A leucine on one strand of the target is the landmark of this site, which spans that strand and a neighboring helix. The target is a short chain dehydrogenase from Bacteroidota, and its partner is a 63-residue minibinder. Every binding outcome here rests on a computational prediction of the interface, and the structures too are computed, not measured.

Target sequence: MRKSKQGLVINLSTVASGFSVPYVVPYMASKFALETFIEGIDSELRDFGIENVSIPCGVYPTSMGDKGRHNADRTEIATAYPDFEPRIAALGMAMFSKMQESNMNPQAIADGIKALIDMEKGSRPLRYPIDAIAQGTDQEFITAKRKIKRKWAAKYGIDF

Starting binder: MSLVIVVERKDDKVELTFTFTEDEDEEEALDFLLSIAKSIAGDNLKEQRVFIEDNTVTVRIRE

Backbone model:
Amino acid sequence: MRKSKQGLVINLSTVASGFSVPYVVPYMASKFALETFIEGIDSELRDFGIENVSIPCGVYPTSMGDKGRHNADRTEIATAYPDFEPRIAALGMAMFSKMQESNMNPQAIADGIKALIDMEKGSRPLRYPIDAIAQGTDQEFITAKRKIKRKWAAKYGIDF
Amino acid sequence: MSLVIVVERKDDKVELTFTFTEDEDEEEALDFLLSIAKSIAGDNLKEQRVFIEDNTVTVRIRE
């Protein structure tokens, strides 16, 4: 990879980048940690000519998403709290229903990645949400967070 | 569902590299990456090569 021209790293994230979801807290916590790491190293990477983008994407029916959870944690919790597994199942069914009502298409992620690749170097945002279910609320949150983060950090003398 | 994609542009070629964790299936990662490559190239795909090494899948395309 040539350091000054061609560095682009794209991280596929989940709704975890914006809010936590009940009953899968360890999974959500790990995703928030990744988002914090990506945000924290962004300026360091850009100093080396590497752009770093996080894609908060919606819920897509892939086996890849399911493999990110640790079954042992769920089993222990389910044993201690008998109502836990039915509540997880209900949440999953509700999310699946929303995916079917929306045009949630993995092709949208591929199209978004192409758009990011085609952007002018240095113009790529830190976060580029792709989620038809969100209907713009994800971008609204990202925009508001950036404004508030800058104001909050300035109180500590940190200039973003 | 955290997938890291490294993108490199070399002349008229684009190279997409998936690096995935031990929890992810190599074949599913490849299928997803090929879907992305097809979207990038569309009907103008002139060359596509796939490299698999350990936990890394790389797809190189020429438009």
């Amino acid at each position: 990879m040539r350091k000054s021209k061609q560095g682009l790293v794209i991280n596929l994230s989940t709704v975890a980048s914006g809010f936590s979801v009940p009953y899968v807290v360890p999974y959500m916590a790990s995703k928030f940690a990744l988002e914090t790491f990506i945000e924290g190293i962004d300026s360091e990477l850009r100093d080396f000519g590497i752009e770093n983008v996080s894609i908060p994407c919606g819920v897509y029916p892939t086996s890849m998403g399911d493999k990110g959870r640790h079954n042992a944690d769920r089993t222990e919790i389910a044993t201690a709290y008998p109502d836990f597994e039915p509540r997880i199942a209900a949440l999953g069914m509700a999310m699946f229903s929303k995916m079917q009502e929306s045009n949630m298409n993995p092709q949208a992620i591929a199209d978004g990645i192409k758009a990011l690749i085609d952007m002018e170097k240095g113009s790529r945002p830190l976060r580029y949400p792709i989620d038809a279910i969100a209907q713009g609320t994800d971008q609204e949150f990202i925009t508001a967070k950036r404004k508030i983060k800058r104001k909050w950090a300035a109180k500590y003398g940190i200039d973003f | 569902m955290s997938l890291v994609i490294v993108v490199e542009r070399k002349d008229d070629k684009v190279e997409l590299t998936f690096t995935f964790t031990e929890d992810e299936d190599e074949e599913e990662a490849l299928d997803f990456l090929l879907s992305i490559a097809k979207s990038i190239a569309g009907d103008n795909l002139k060359e596509q090569r796939v490299f698999i090494e350990d936990n890394t899948v790389t797809v190189r395309i020429r438009e």

The binder's first strand initially pairs with target Leu8, Ile10 and the landmark Leu12, while its helix lies against the target helix running from Pro106 to Asp118. Every replacement is in the binder, and each variant is built on and compared with the baseline, the best design so far.

## Variant 1

Q: What do Ser35Val and Ile36Val do in the binder's helix?

A: The variant scores level with the baseline, which stands. Ser35 has no steady partner, whereas Val35 rests on target Gln107. The shorter Val36 still reaches target Ala110 and Ile113.

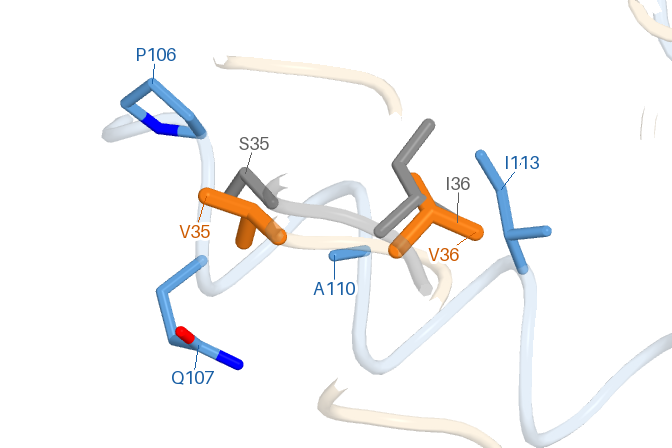
Ser35Val and Ile36Val near target Pro106, Gln107, Ala110 and Ile113, with old side chains gray, new ones orange and target residues blue. Dashes in these pictures mark polar contacts in a single prediction; the description keeps to bonds found in a majority of the models.

## Variant 2

Q: How do Ser2His in the opening loop and Ser35Leu in the helix fare?

A: The modelled interaction gets stronger, making this the baseline. Position 2 trades a hydrogen bond with target Lys31 for one with Asn11, plus packing on Leu34. Leu35 covers target Pro106, Gln107 and Ala110, plausibly burying surface that serine cannot reach. Either replacement could be responsible.

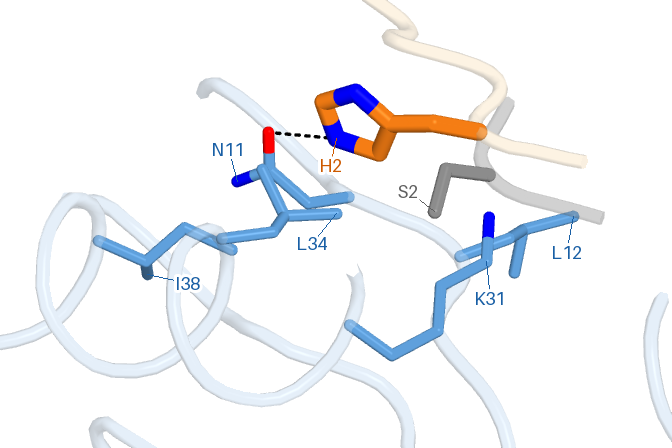
Ser2His near target Asn11, Lys31 and Leu34.

## Variant 3

Q: What follows from Val7Glu in the first strand and Glu22Thr in a loop?

A: The pair is predicted to be harmful and is dropped. Val7 packs against target Leu8 and Ile117, but Glu7 bonds to target Gln6 as the strand pairing slips by two residues. A charge probably suits that greasy spot poorly. Position 22 has no steady contact either way.

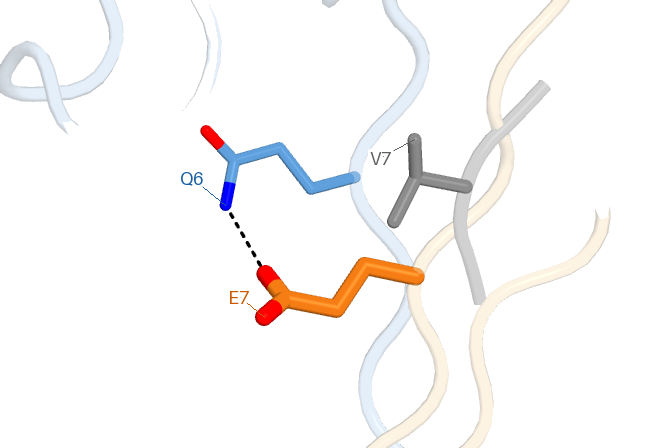
Val7Glu near target Gln6, with the old binder laid onto the new pose.

## Variant 4

Q: What about Leu3Arg in the opening loop with Ser39Thr in the helix?

A: This variant scores above the baseline and replaces it. Arg3 keeps leucine's backbone bond and packing with target Leu12. Thr39 retains serine's contacts with target Gln107 and Lys114, loses a hydrogen bond to Asp111 and gains packing on Ala110. Its extra methyl group may help, though it is not tested alone.

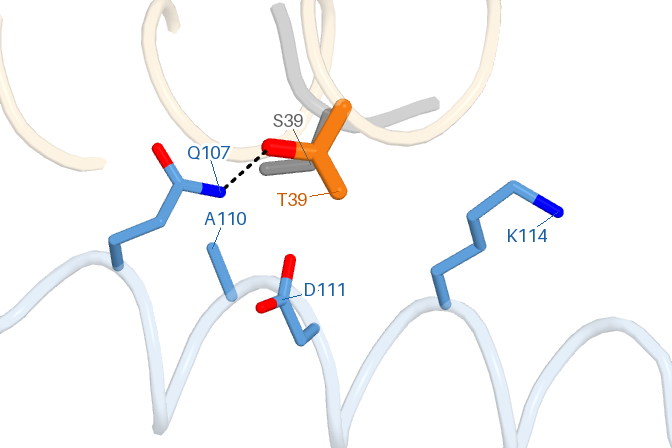
Ser39Thr near target Gln107, Ala110, Asp111 and Lys114.

## Variant 5

Q: How does the calculation treat Val6Met in the first strand and Ile40Trp in the helix?

A: It disfavors them, so neither is kept. Met6, like valine, only grazes the target strand. Trp40 lies on target Lys114 and Ile117 just as isoleucine does, so the contacts leave the loss unexplained.

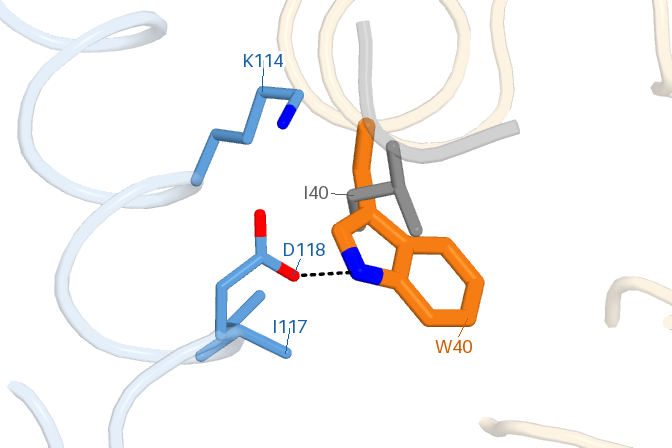
Ile40Trp near target Lys114, Ile117 and Asp118.

## Variant 6

Q: What happens with His2Ser and Arg3Gln in the opening loop?

A: They are predicted to be harmless, and the baseline stays. Ser2 merely brushes target Leu34, where histidine packs, while Gln3 preserves both contacts with target Leu12. Neither the histidine ring nor the arginine charge seems essential.

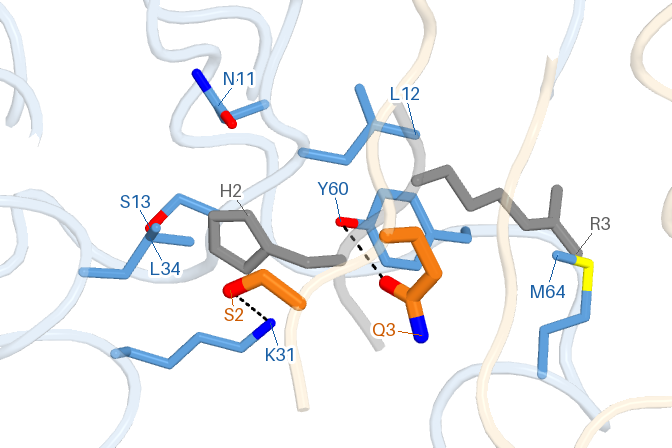
His2Ser and Arg3Gln near target Asn11, Leu12 and Leu34.

## Variant 7

Q: Where do Ile36Leu and Thr39Ile in the helix leave the design?

A: The modelled interaction is about as strong as before, so neither is adopted. Leu36 keeps target Ala110 and Ile113. Ile39 lacks the hydroxyl that bonds to target Gln107 but still packs on Ala110 and Lys114. The pose shifts, moving binder Phe32 off target Leu12 toward Ala110 and Ile113, which may compensate.

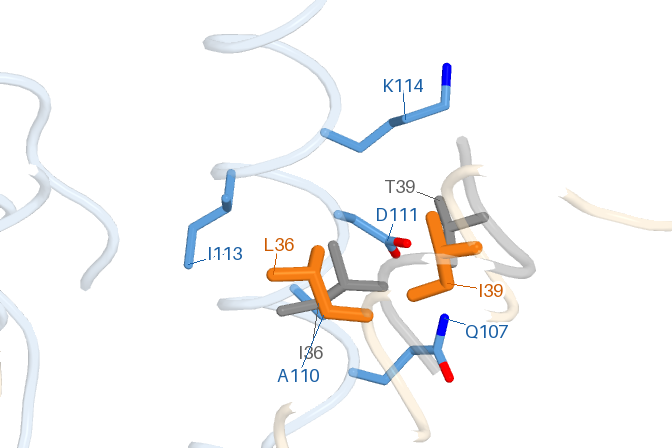
Ile36Leu and Thr39Ile near target Gln107, Ala110, Ile113 and Lys114.

## Variant 8

Q: What comes of Met1His at the tip, Val7Leu in the first strand and Ile36Phe in the helix?

A: The variant scores below the baseline and is discarded. Position 1 switches its backbone bond from target Tyr27 to Lys31, and Leu7 keeps valine's partners. Phe36 adds target Ile109, but the pose shifts and binder Phe32 loses both Ile109 and Leu12. The larger side chains may crowd their neighbor out.

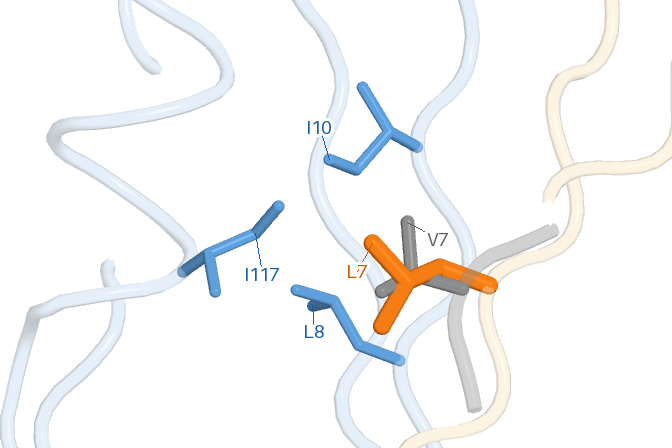
Val7Leu near target Leu8, Ile10 and Ile117.

## Variant 9

Q: How do Arg3Gln and Val4Gln at the start of the first strand fare with Ile40Val in the helix?

A: The calculation has no clear preference, leaving the baseline in place. Gln4 packs on target Val9 and hydrogen-bonds to Asn11, both of which valine only skims. Positions 3 and 40 keep their partners. The added contacts bring no evident net gain.

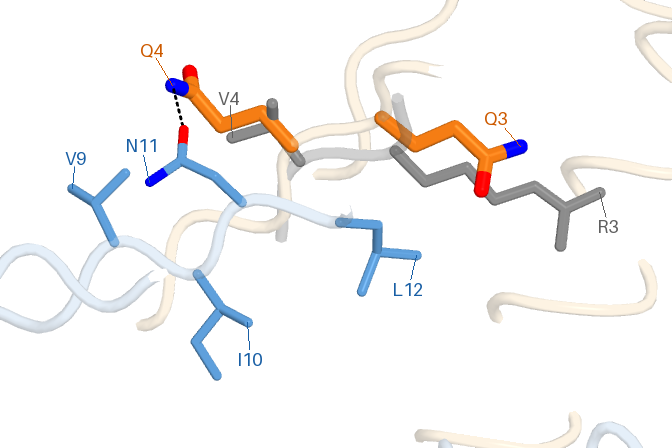
Arg3Gln and Val4Gln near target Val9, Asn11 and Leu12.

## Variant 10

Q: What if Val4Gln and Lys10Glu in the first strand accompany Ile40Gln in the helix?

A: The trio is predicted to be helpful and becomes the baseline. Gln4 again meets target Val9 and Asn11, while Glu10 makes only faint contact where lysine has no steady partner. Gln40 still packs on target Ile117, swaps packing on Lys114 for a backbone bond, and hydrogen-bonds to Asp118. An amide plausibly suits this partly greasy, partly charged patch, though its effect is not isolated.

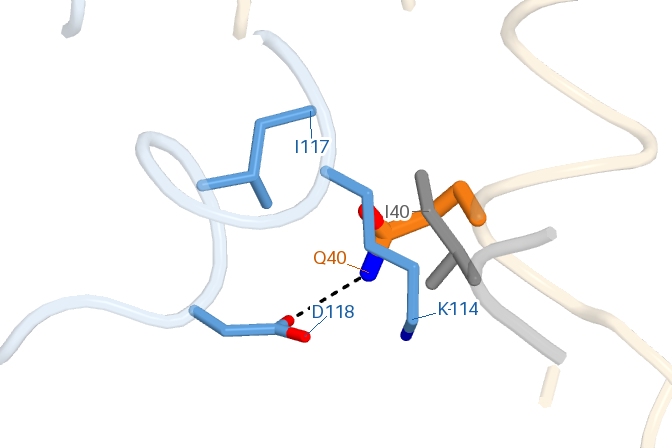
Ile40Gln near target Lys114, Ile117 and Asp118.

## Variant 11

Q: What do Asp23Ala in a loop and Leu35Pro in the helix do?

A: The modelled interaction gets much weaker, and both are dropped. Position 23 has no steady partner before or after. Pro35 gives up target Pro106 and Gln107, hardly reaching Ala110, and the pose shifts. Proline cannot donate a helical backbone hydrogen bond, so it probably distorts the helix too.

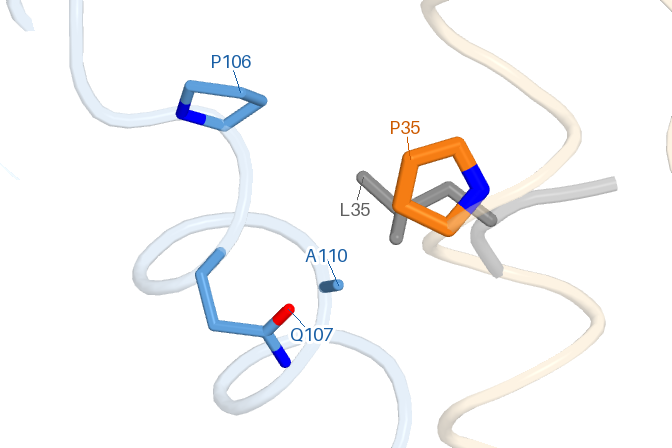
Leu35Pro near target Pro106, Gln107 and Ala110.

## Variant 12

Q: How does Arg9His in the first strand fare with Thr39Tyr and Gln40Gly in the helix?

A: The variant scores far below the baseline and is set aside. In the baseline, Arg9 bonds to target Gln6 and Ile117 and forms a salt bridge with Asp118, while Thr39 and Gln40 hold the target helix. The variant yields no reliable pose, so the loss cannot be traced to one replacement.

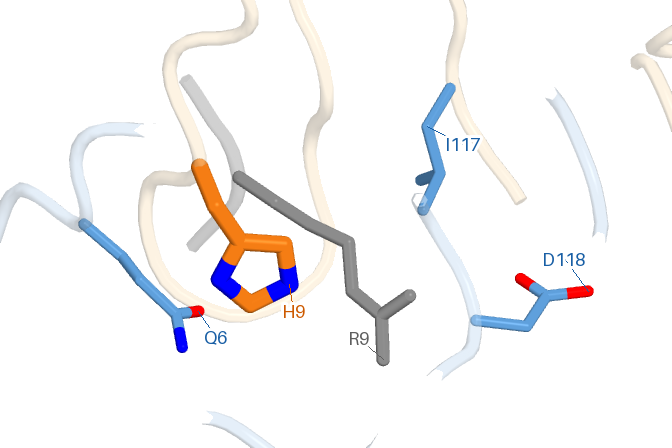
Arg9His near target Gln6, Ile117 and Asp118.

## Variant 13

Q: What follows from Phe18Tyr in the second strand and Asp25Ser in a loop?

A: The calculation favors them, and they enter the baseline. Tyr18 lightly touches target Leu12, where phenylalanine has no steady contact, and position 25 remains without a partner. Binder Arg9 gains packing on target Gln6, but Gln40 loses its backbone bond and binder Glu63 approaches the like-charged target Asp118. These contacts do not readily explain the gain.

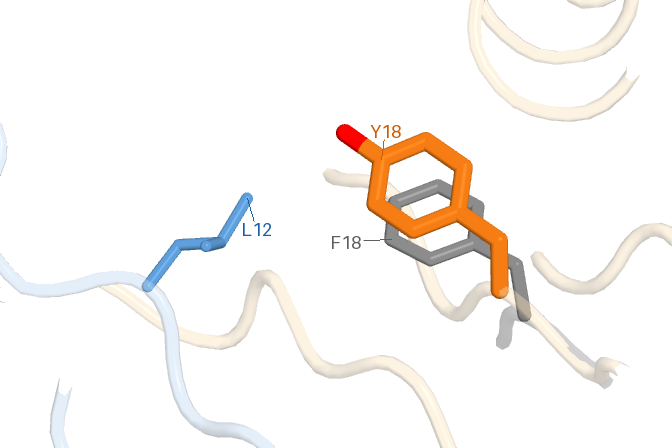
Phe18Tyr near target Leu12.

## Variant 14

Q: What about Val7Ile in the first strand with Leu35Asn and Ile36Tyr in the helix?

A: They are predicted to be very harmful and are not kept. No dependable pose emerges. The original residues all pack on the target, so a polar group at 35 or a bulky ring at 36 may disrupt the fit, though Ile7 cannot be cleared.

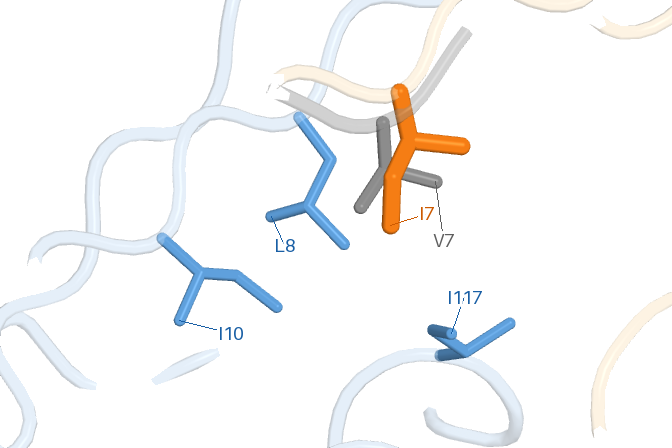
Val7Ile near target Leu8, Ile10 and Ile117.

## Variant 15

Q: How do Ile5Glu and Glu8Thr in the first strand compare?

A: The calculation strongly disfavors them, and the baseline holds. Glu5 keeps the backbone bond to target Ile10 but loses isoleucine's packing on Leu12. The pose shifts, and binder Arg9 unpairs from target Gln6. Position 8 only brushes Gln6 either way, making the charge beside Leu12 the likelier cause.

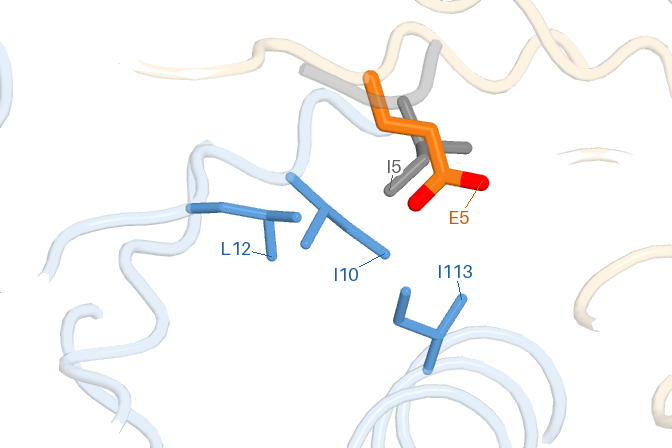
Ile5Glu near target Ile10, Leu12 and Ile113.

## Variant 16

Q: What comes of Asp11Glu and Asp23Ala in loops, plus Ile36Val in the helix?

A: The variant scores about even with the baseline, which remains. The loop positions lose only glancing contacts, 11 with target Lys3 and Ser4, and 23 around target Thr62 to Lys67. Val36 keeps its partners. Tolerance of Ala23 here points to proline as the problem in variant 11.

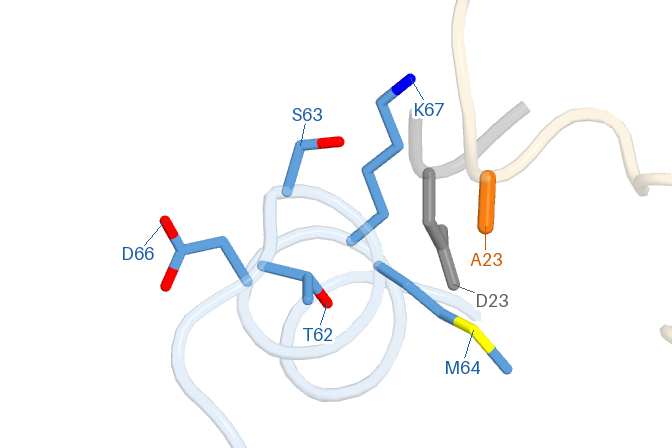
Asp23Ala near target Thr62, Ser63, Asp66 and Lys67.

## Variant 17

Q: What happens with Met1Thr at the tip and Ile36Val in the helix?

A: The modelled interaction is essentially unchanged, so neither is carried forward. Position 1 has no steady contact in either form, and valine again covers target Ala110 and Ile113.

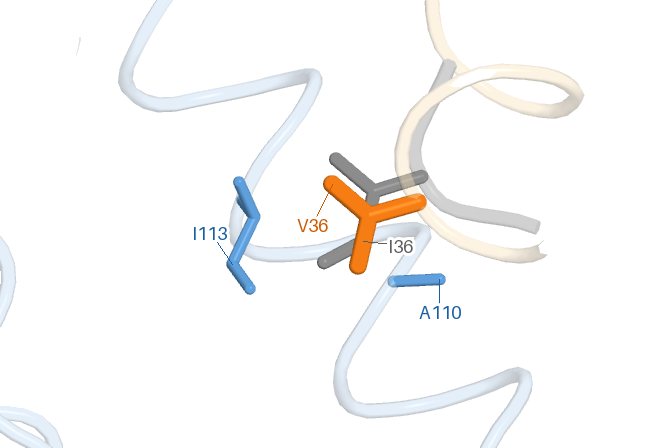
Ile36Val near target Ala110 and Ile113.

## What this target wants

The best design is variant 13, which also carries the replacements from variants 2, 4 and 10. Its predicted interface is confident and scores far above the start.

Final binder: MHRQIVVEREDDKVELTYTFTEDESEEEALDFLLLIAKTQAGDNLKEQRVFIEDNTVTVRIRE

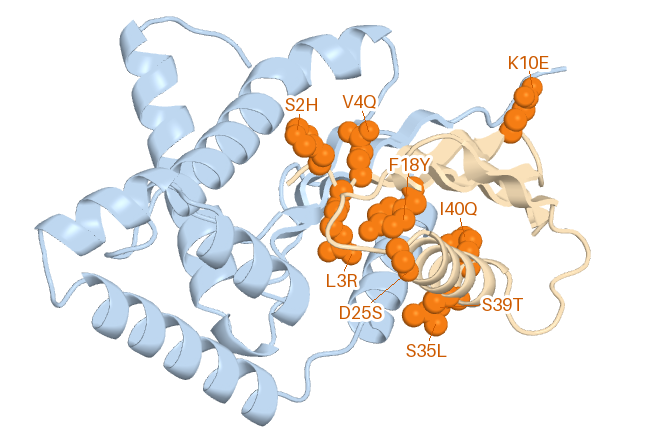
The final complex, with the target pale blue, the binder pale orange and side chains that differ from the start as orange spheres.

The predictions favor a binder strand paired through positions 3, 5, 7 and 9 with target Leu12, Ile10, Leu8 and Gln6. They prefer compact hydrophobic residues at 5 and 7, as in Ile5 and Val7, with Arg9 reaching target Ile117. Position 3 accepts arginine or glutamine.

On the binder's helix, the favored arrangement has Phe32 against target Leu12 and Ile109, Leu35 across Pro106, Gln107 and Ala110, and isoleucine, valine or leucine at 36 over Ala110 and Ile113. Threonine or isoleucine suits 39, and Gln40 combines packing on target Ile117 with a hydrogen bond to Asp118.

The calculation disfavors variants with glutamate at 5 or 7, proline or asparagine at 35, glycine at 40, or aromatic rings at 36, 39 or 40. Each of these comes with other replacements, so the individual warnings are inferences.